Side-chain swaps in a nanobody against a bacterial PD-(D/E)XK protein

Our target is a bacterial PD-(D/E)XK nuclease domain-containing protein.

Target sequence: MPEMIQGGTQANYTGTVLEKFVASRLDERGYTYVPSVRFFAARALKQPIYTRRCEIGKNIYNLKQICDFVVYHPEKWPDNLIIECKWQQSGGSVDEKFPYLVLNINMKYETPTIILLDGAGFRRGAGAWLRQQAGNGNLKQVLDMSQFTTWVNKGNL

Starting nanobody, numbered straight along the chain: ELQLVESGGGLVQAGGSLTVSCAASGSISSLVYMGWSRQAPGKERELVAEIYRGGLILYADTVKGRFTISRDNAKNTLYLQMNSLKPEDTAMYYCAALKDNFDEGTLKLYWGQGTQVTVSG

Modelled complex:
């Protein structure tokens, strides 16, 4: 079977799992899902809301930037929080894009951002390098699923 | 496929009241939102009201204080109570429901066929 077909199928499934995981944590914490076309206007209601696959502006190439989650909380995240989900299992190419991701977040997101990073297929050192980039700009933290759960349980959402 | 059927439209004099209903063919409790939009002849369809799964409600400015959206999850029915009706409220009123197909990464919007509300006087 073509490696591309099997790799693509596996990546889509695991990406959906990460997105479901984040959405479930938000739902449990009282956030209401609002479609992206409604999200920014709905913040006027001053209640916790989130959206998925939201256009947030332009990337460093001046092309449309869509992020995985935008989260609003009137007290905790009044300027929003962006959550990006990245996963690699089978030696794919997500880690090749980590330098772009960091540059793009810090230059263009203009919003506190965390990366949810999981999977075992990253090149040696790529995950460690990415974690070293957190804290100096818009990229605030890089968390795996367990660390994200702990972070949420501490009241950050 | 989820099906939506509106009812309750009709002719009413200005200042009057009318309730329109939307019956769904399946459970509405897990939908992202249900809502009402309207379209007058020669105009674009416009949002009237939406009610979200968590109870959050959004109204268009033109209907705030006059219209009330509600739902009955046990009957799978959405309502719009319209009070203090004006001739400019004359339109075809459409029920809408947004379903999250999370596993496919898609949102699907379902529409009913509409019910006509005509406000005279």
């Amino acid at each position: 079977m073509p490696e591309m077909i099997q790799g693509g199928t596996q990546a889509n499934y695991t990406g959906t799992v990460l997105e479901k995981f984040v959405a479930s944590r938000l739902d449990e914490r009282g956030y209401t899902y609002v479609p992206s076309v409604r999200f920014f206007a709905a913040r006027a209601l001053k209640q916790p809301i989130y959206t998925r696959r939201c256009e947030i502006g332009k990337n460093i190439y001046n092309l449309k930037q869509i992020c995985d989650f935008v989260v609003y909380h009137p007290e905790k995240w009044p300027d929003n929080l962006i959550i990006e989900c990245k996963w690699q299992q089978s030696g794919g190419s997500v880690d090749e894009k980590f330098p772009y991701l960091v540059l793009n977040i810090n230059m263009k997101y203009e919003t506190p951002t965390i990366i949810l990073l999981d999977g075992a297929g990253f090149r040696r050192g790529a995950g460690a390098w990415l974690r070293q980039q957190a804290g100096n700009g818009n990229l605030k933290q890089v968390l795996d699923m367990s660390q994200f759960t702990t972070w949420v349980n501490k009241g950050n959402l | 496929e989820l099906q939506l059927v509106e009812s309750g439209g009709g002719l009413v004099q200005a200042g009057g009241s009318l309730t329109v209903s939307c019956a769904a063919s399946g459970s509405i409790s897990s939908l992202v939102y249900m809502g009402w939009s309207r379209q007058a002849p020669g105009k674009e369809r416009e949002l009237v009201a939406e009610i979200y799964r968590g109870g959050l409600i959004l109204y268009a400015d033109t209907v705030k204080g006059r219209f009330t959206i509600s739902r009955d999850n046990a009957k799978n029915t959405l309502y719009l109570q319209m009070n203090s009706l004006k001739p400019e409220d004359t339109a075809m009123y459409y029920c809408a429901a947004l379903k999250d197909n999370f596993d496919e990464g898609t949102l699907k919007l379902y529409w009913g066929q509409g019910t006509q509300v005509t406000v005279s006087g």

Every structure here, and every rise or fall in binding, is a computed prediction that no measurement has confirmed.

1. We begin with F102T in the binder's CDR3. If this swap were made, binding would probably be badly compromised. F102 lies against the target's helical T16, E19, K20 and A23, and against R52 on a strand. With threonine, the binder cannot be placed reliably, perhaps because a short, polar side chain cannot cover that surface. The starting design remains the current lead.

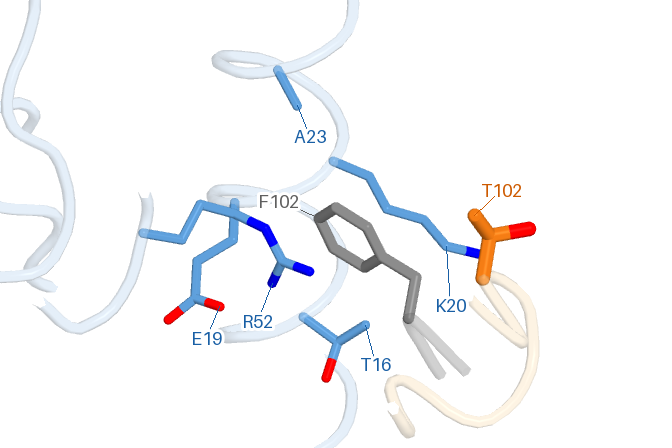
F102T beside target T16, E19, K20, A23 and R52, with the old side chain gray, the new one orange and target residues blue. Dashes in these pictures mark polar contacts in a single prediction; the description keeps to bonds found in a majority of the models.

2. Next is L107F, also in CDR3. All told, this variant is predicted to bind far more weakly. The leucine only grazes target Y33 and P35, yet with phenylalanine no dependable complex emerges. The ring may be too bulky, though such light contacts hardly explain the loss. We keep leucine.

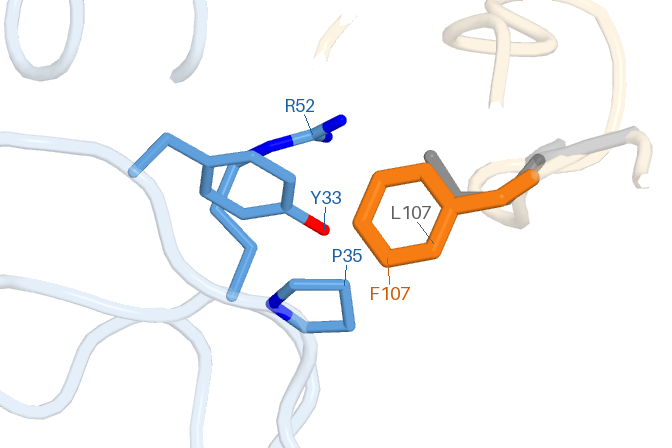
L107F near target Y33, P35 and R52.

3. Now take F102M. Benchmarked against the current lead, it ranks far lower for predicted binding. Methionine is hydrophobic, but with it in place of the ring on the target helix, the binder's position becomes uncertain. This suggests that the flat, rigid shape matters too, and F102 stays.

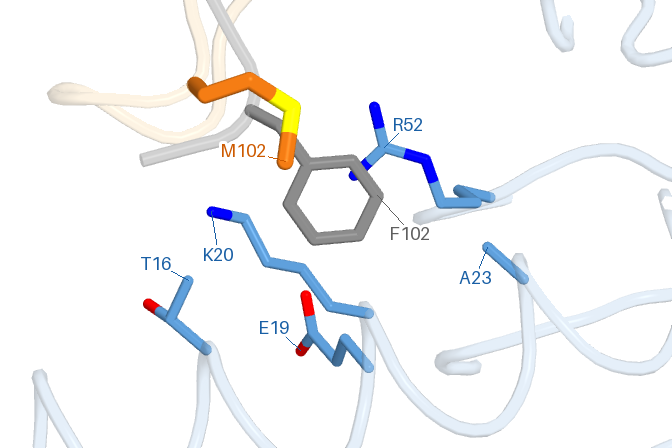
F102M with target T16, E19, K20, A23 and R52.

4. We move to CDR2 with G54R. If this swap were made, binding would probably improve. Glycine just brushes target T32. Arginine hydrogen-bonds to the backbone of target D27 and Y31 and rests against G30 and T32, while binder L58 gains contact with target R38 and A42. A long hydrogen-bond donor plausibly suits the backbone carbonyls exposed where a helix gives way to a loop. G54R joins the current lead.

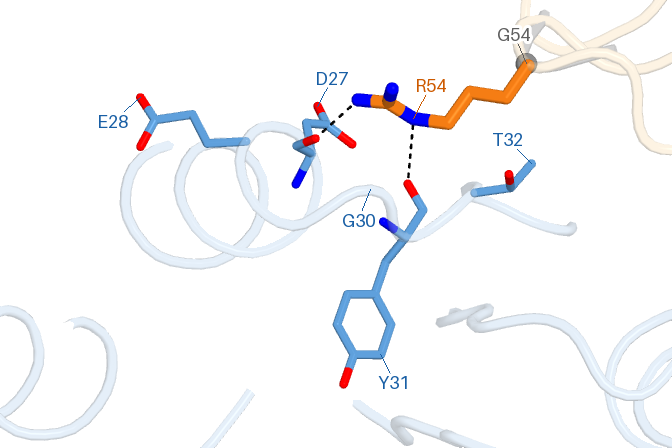
G54R beside target D27, G30, Y31 and T32.

5. This step is Y52F, in CDR2. All told, the variant is expected to bind much more weakly. The tyrosine sits against target T32, V34 and P35, and removing only its hydroxyl leaves no trustworthy binding arrangement. Those packing contacts do not tell us why. The swap is set aside.

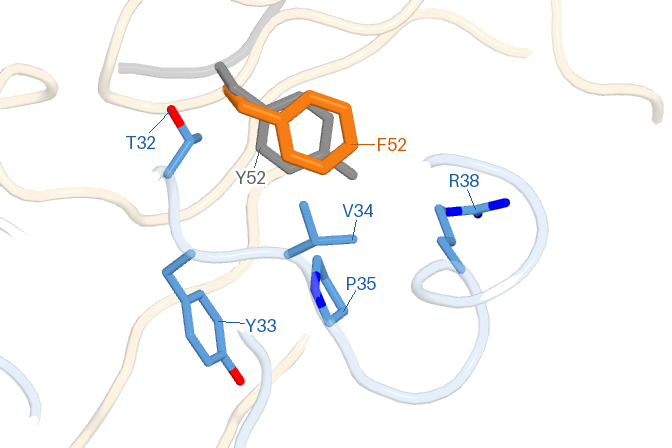
Y52F near target T32, V34 and P35.

6. Next in CDR2 comes L56I. Set against the current lead, it ranks lower for predicted binding. Leucine touches target L45 and Q47, whereas isoleucine keeps Q47 and trades L45 for T32. Branching nearer the backbone may cost a useful hydrophobic contact, and a new salt bridge from binder R53 to target D27 apparently does not compensate. L56 stays.

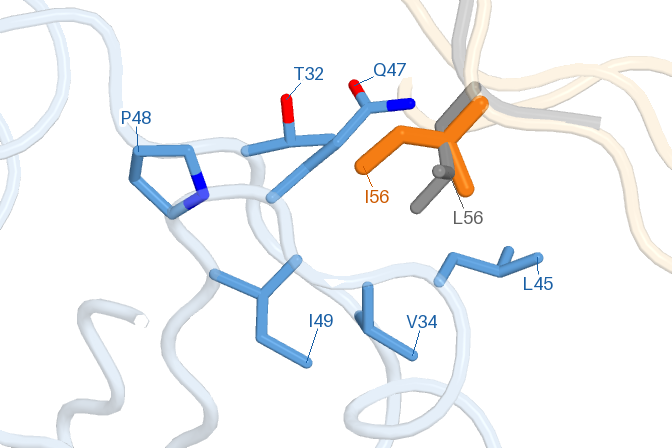
L56I among target T32, L45 and Q47.

7. In CDR3 we try L98D. If this swap were made, binding would probably improve greatly. Leucine scarcely reaches target P35, but aspartate settles against it as the binder shifts. Binder Y52 now meets target L45, and binder R54 exchanges packing on target T32 for a hydrogen bond, while binder L58 leaves target R38 and A42. The gain may therefore reflect a better overall seating. We carry L98D forward.

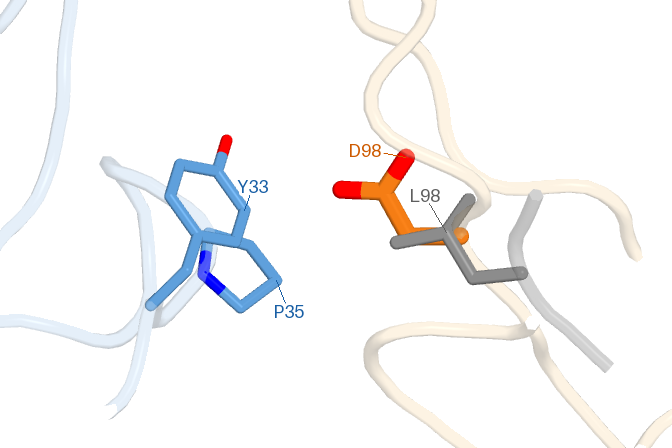
L98D beside target Y33 and P35.

8. Now consider F102Y. All told, this variant is predicted to bind more weakly. Tyrosine keeps the ring against target K20, A23 and R52 but loses E19. The added hydroxyl may push the ring slightly out of place on the helix. We keep phenylalanine.

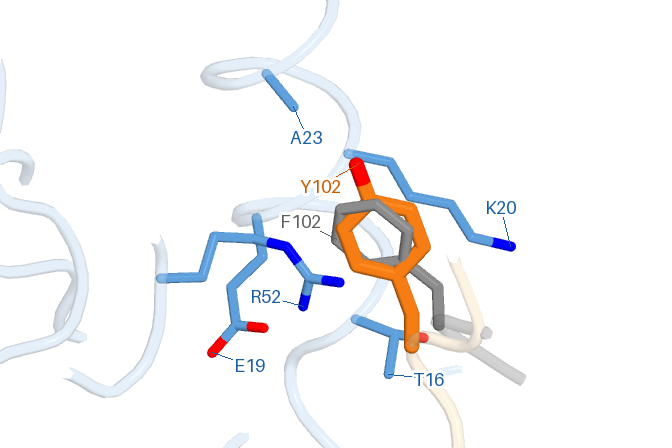
F102Y with target E19, K20, A23 and R52.

9. This step pairs Y33F in the binder's CDR1 with R54G. Benchmarked against the current lead, the pair ranks far lower for predicted binding. Before the swaps, binder Y33 lies on target P35, and R54 hydrogen-bonds to target D27, Y31 and T32. Afterward, no convincing fit is found. Losing the arginine is a likely contributor, but this step cannot separate the swaps. Neither is kept.

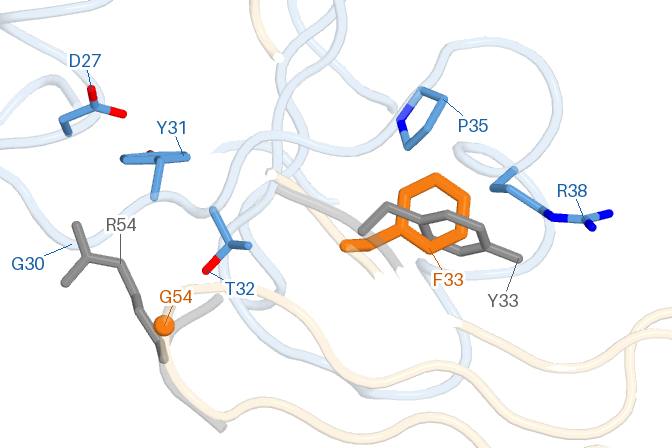
R54G and Y33F with target D27, Y31, T32, P35 and R38.

10. We turn to D103Y in CDR3. If this swap were made, binding would probably suffer badly. Aspartate forms a salt bridge with target K20, whereas tyrosine makes a backbone hydrogen bond to target R52. The binder moves, and despite some new contacts, its Y33, L47 and Y52 part from target P35, R38 and L45, respectively. Lost charge and added bulk could both contribute. D103 stays.

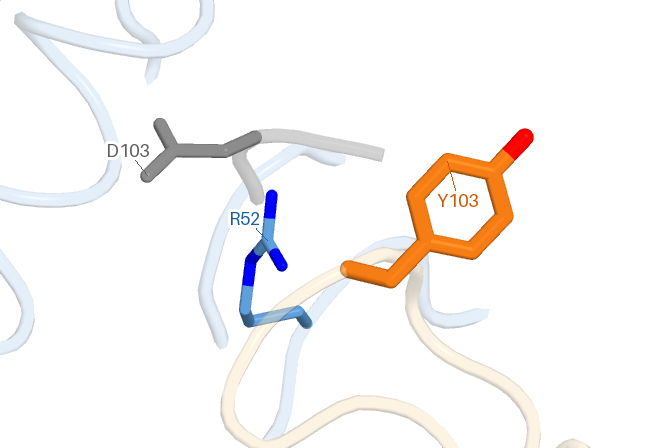
D103Y beside target R52.

11. Next, R53K in the binder's CDR2 comes with F102N. All told, the variant is expected to bind far more weakly. Arginine and lysine alike only skim target T32. Asparagine, however, gives up the ring's contacts with the target helix and hardly reaches R52. The binder shifts, losing packing through its V32, Y33 and L47. F102N is the likelier culprit, given the earlier swaps there, and we take neither.

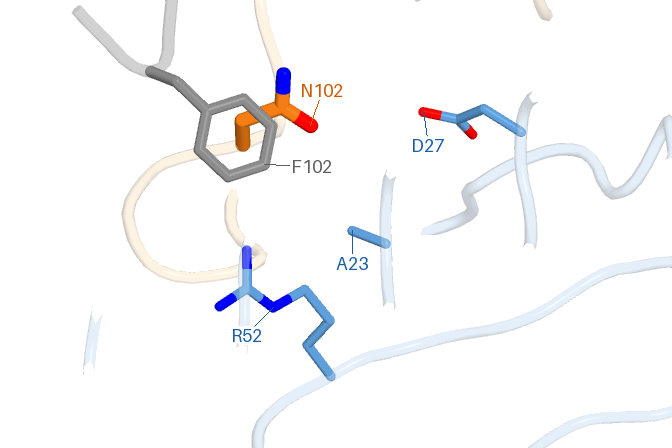
F102N near target A23, D27 and R52.

12. Here the binder receives R53G and L58F, both in CDR2. Compared with the current lead, it ranks much lower for predicted binding. Position 53 still grazes target T32, position 58 still touches target L45, and binder R54 trades its hydrogen bond to T32 for packing. These modest changes do not explain so large a drop or show which swap is responsible. Both are dropped.

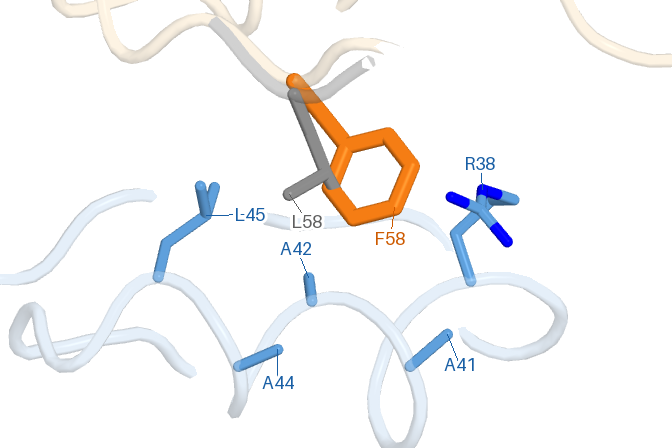
L58F among target R38, A42, A44 and L45.

13. Now we combine R53S and R54G in the binder. If these swaps were made, binding would probably be severely compromised. Serine only brushes target T32 and Y33, and glycine loses the arginine's hold on target D27, G30, Y31 and T32. That loss seems to outweigh a contact gained between binder F102 and target T16. The current lead stands.

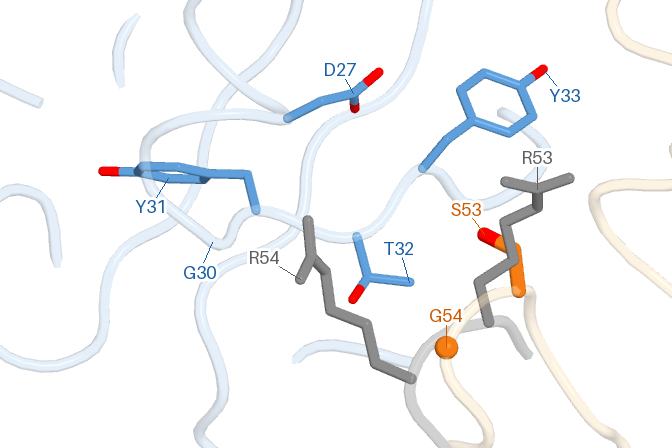
R54G and R53S with target D27, G30, Y31, T32 and Y33.

14. Next is R54M by itself. All told, this variant is predicted to bind far more weakly. Methionine is long but cannot donate arginine's hydrogen bonds to target D27, Y31 and T32, and the modelled complex becomes unreliable. Alongside the glycine variants, this suggests that reach is not enough without the polar tip. R54 stays.

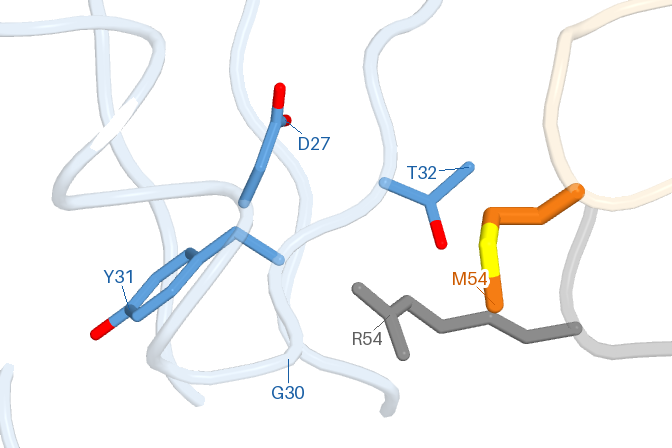
R54M beside target D27, G30, Y31 and T32.

15. This step joins E50Q in CDR2 with F102D. Benchmarked against the current lead, the pair ranks far lower for computed binding. Glutamine removes the charge that pairs with target R38, and aspartate removes the ring that covers the target helix. The binder finds no clear placement, and either swap could be responsible. We keep neither.

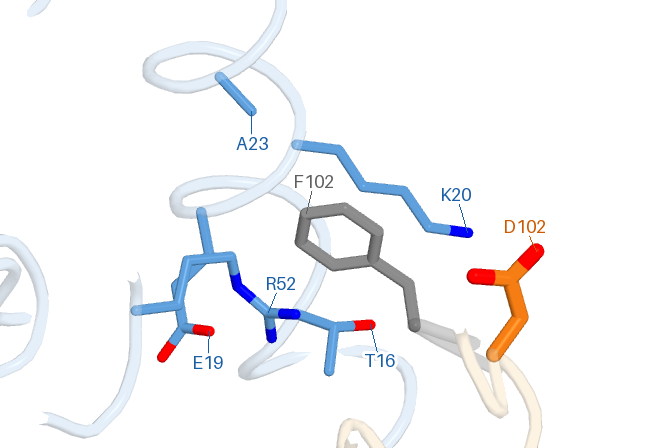
F102D with target T16, E19, K20, A23 and R52.

16. We now try Y52F together with G105D in CDR3. If both were made, binding would probably improve. Phenylalanine keeps tyrosine's contacts with target V34, P35 and L45, and position 105 has no lasting contact before or after. Binder L58 gains target A42 and A44. Y52F alone fares badly in step 5, before L98D, so context appears to matter, and we cannot credit either swap separately. Both enter the current lead.

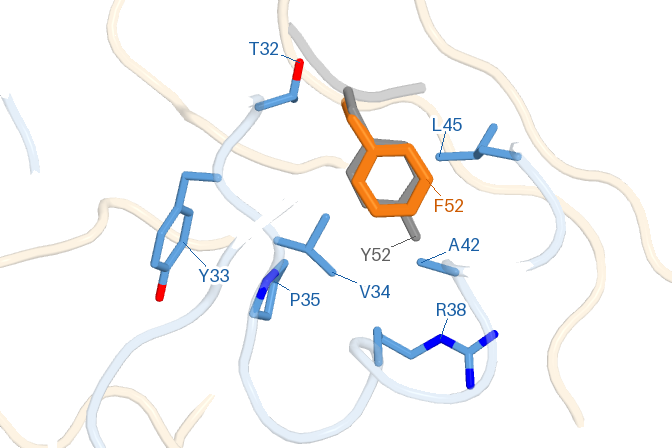
Y52F among target V34, P35, A42 and L45.

17. Next, D98L restores the original leucine. All told, this variant is expected to bind more weakly. In the current lead, aspartate touches target P35 and hydrogen-bonds to target Y33. Leucine keeps only the P35 contact, while packing elsewhere is both gained and lost. This agrees with step 7 and suggests that a hydrogen-bond acceptor helps here. D98 stays.

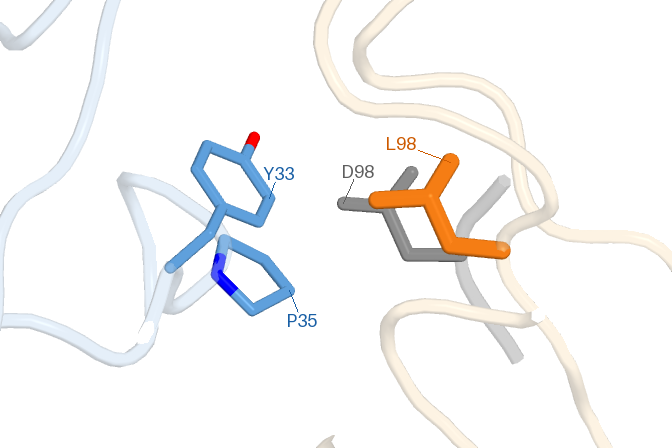
D98L beside target Y33 and P35.

18. We pair T106D with L107D in CDR3. Set against the current lead, the variant ranks about equally for predicted binding. Position 106 loses its hydrogen bond to the backbone of target R52. Position 107, which only grazes target S36, V37, R53 and I66 as leucine, gains a hydrogen bond to S36. The effects may cancel, and the current lead is unchanged.

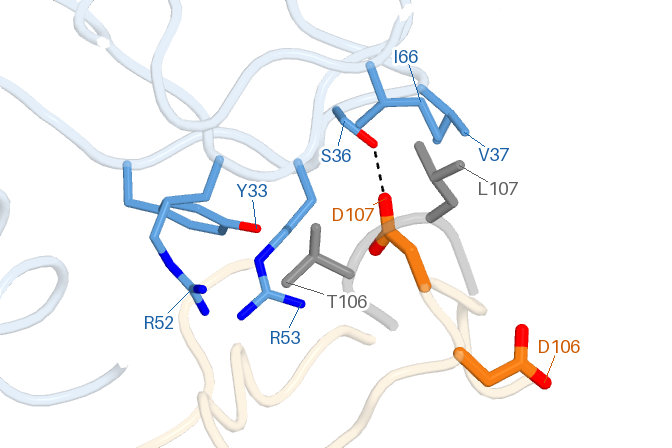
L107D and T106D near target S36, V37, R52, R53 and I66.

The best design overall comes from step 16 and carries Y52F, G54R, L98D and G105D. It is predicted to bind far better than the start, and its interface is modelled with confidence.

Final sequence: ELQLVESGGGLVQAGGSLTVSCAASGSISSLVYMGWSRQAPGKERELVAEIFRRGLILYADTVKGRFTISRDNAKNTLYLQMNSLKPEDTAMYYCAADKDNFDEDTLKLYWGQGTQVTVSG

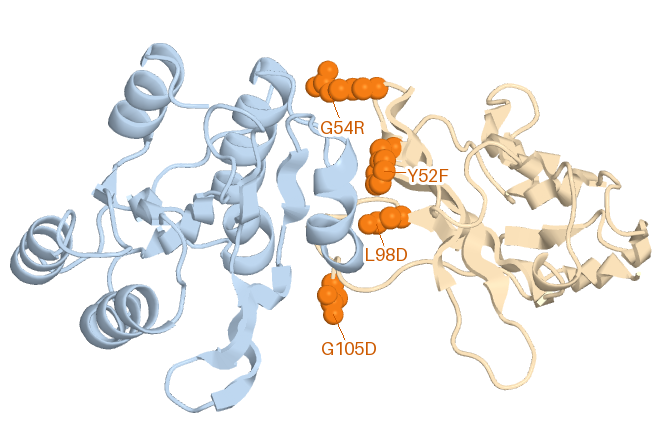
The final complex, with the target pale blue, the binder pale orange and the side chains that differ from the start as orange spheres.

So what does this target want? The predictions favor phenylalanine at binder position 102, lying between the target's T16 to A23 helical surface and R52. At 54 they favor arginine, whose long side chain donates hydrogen bonds to the backbone of target D27 and Y31. At 98 they favor aspartate over leucine, beside target Y33 and P35.

Around these positions, the favored design covers the target's hydrophobic V34, P35, A42, A44 and L45 with an aromatic ring at 52 and leucines at 56 and 58. Binder E50 and D100 pair with target R38 and R52, though neither acid is tested alone. Aspartate is also preferred to tyrosine at 103, although its salt bridge to target K20 is not among the final contacts.

The predictions argue against replacing F102, even with tyrosine, against taking away R54's polar tip, and against isoleucine at 56 or phenylalanine at 107. They also favor judging each swap in context, since Y52F appears in both a large predicted loss and a predicted gain.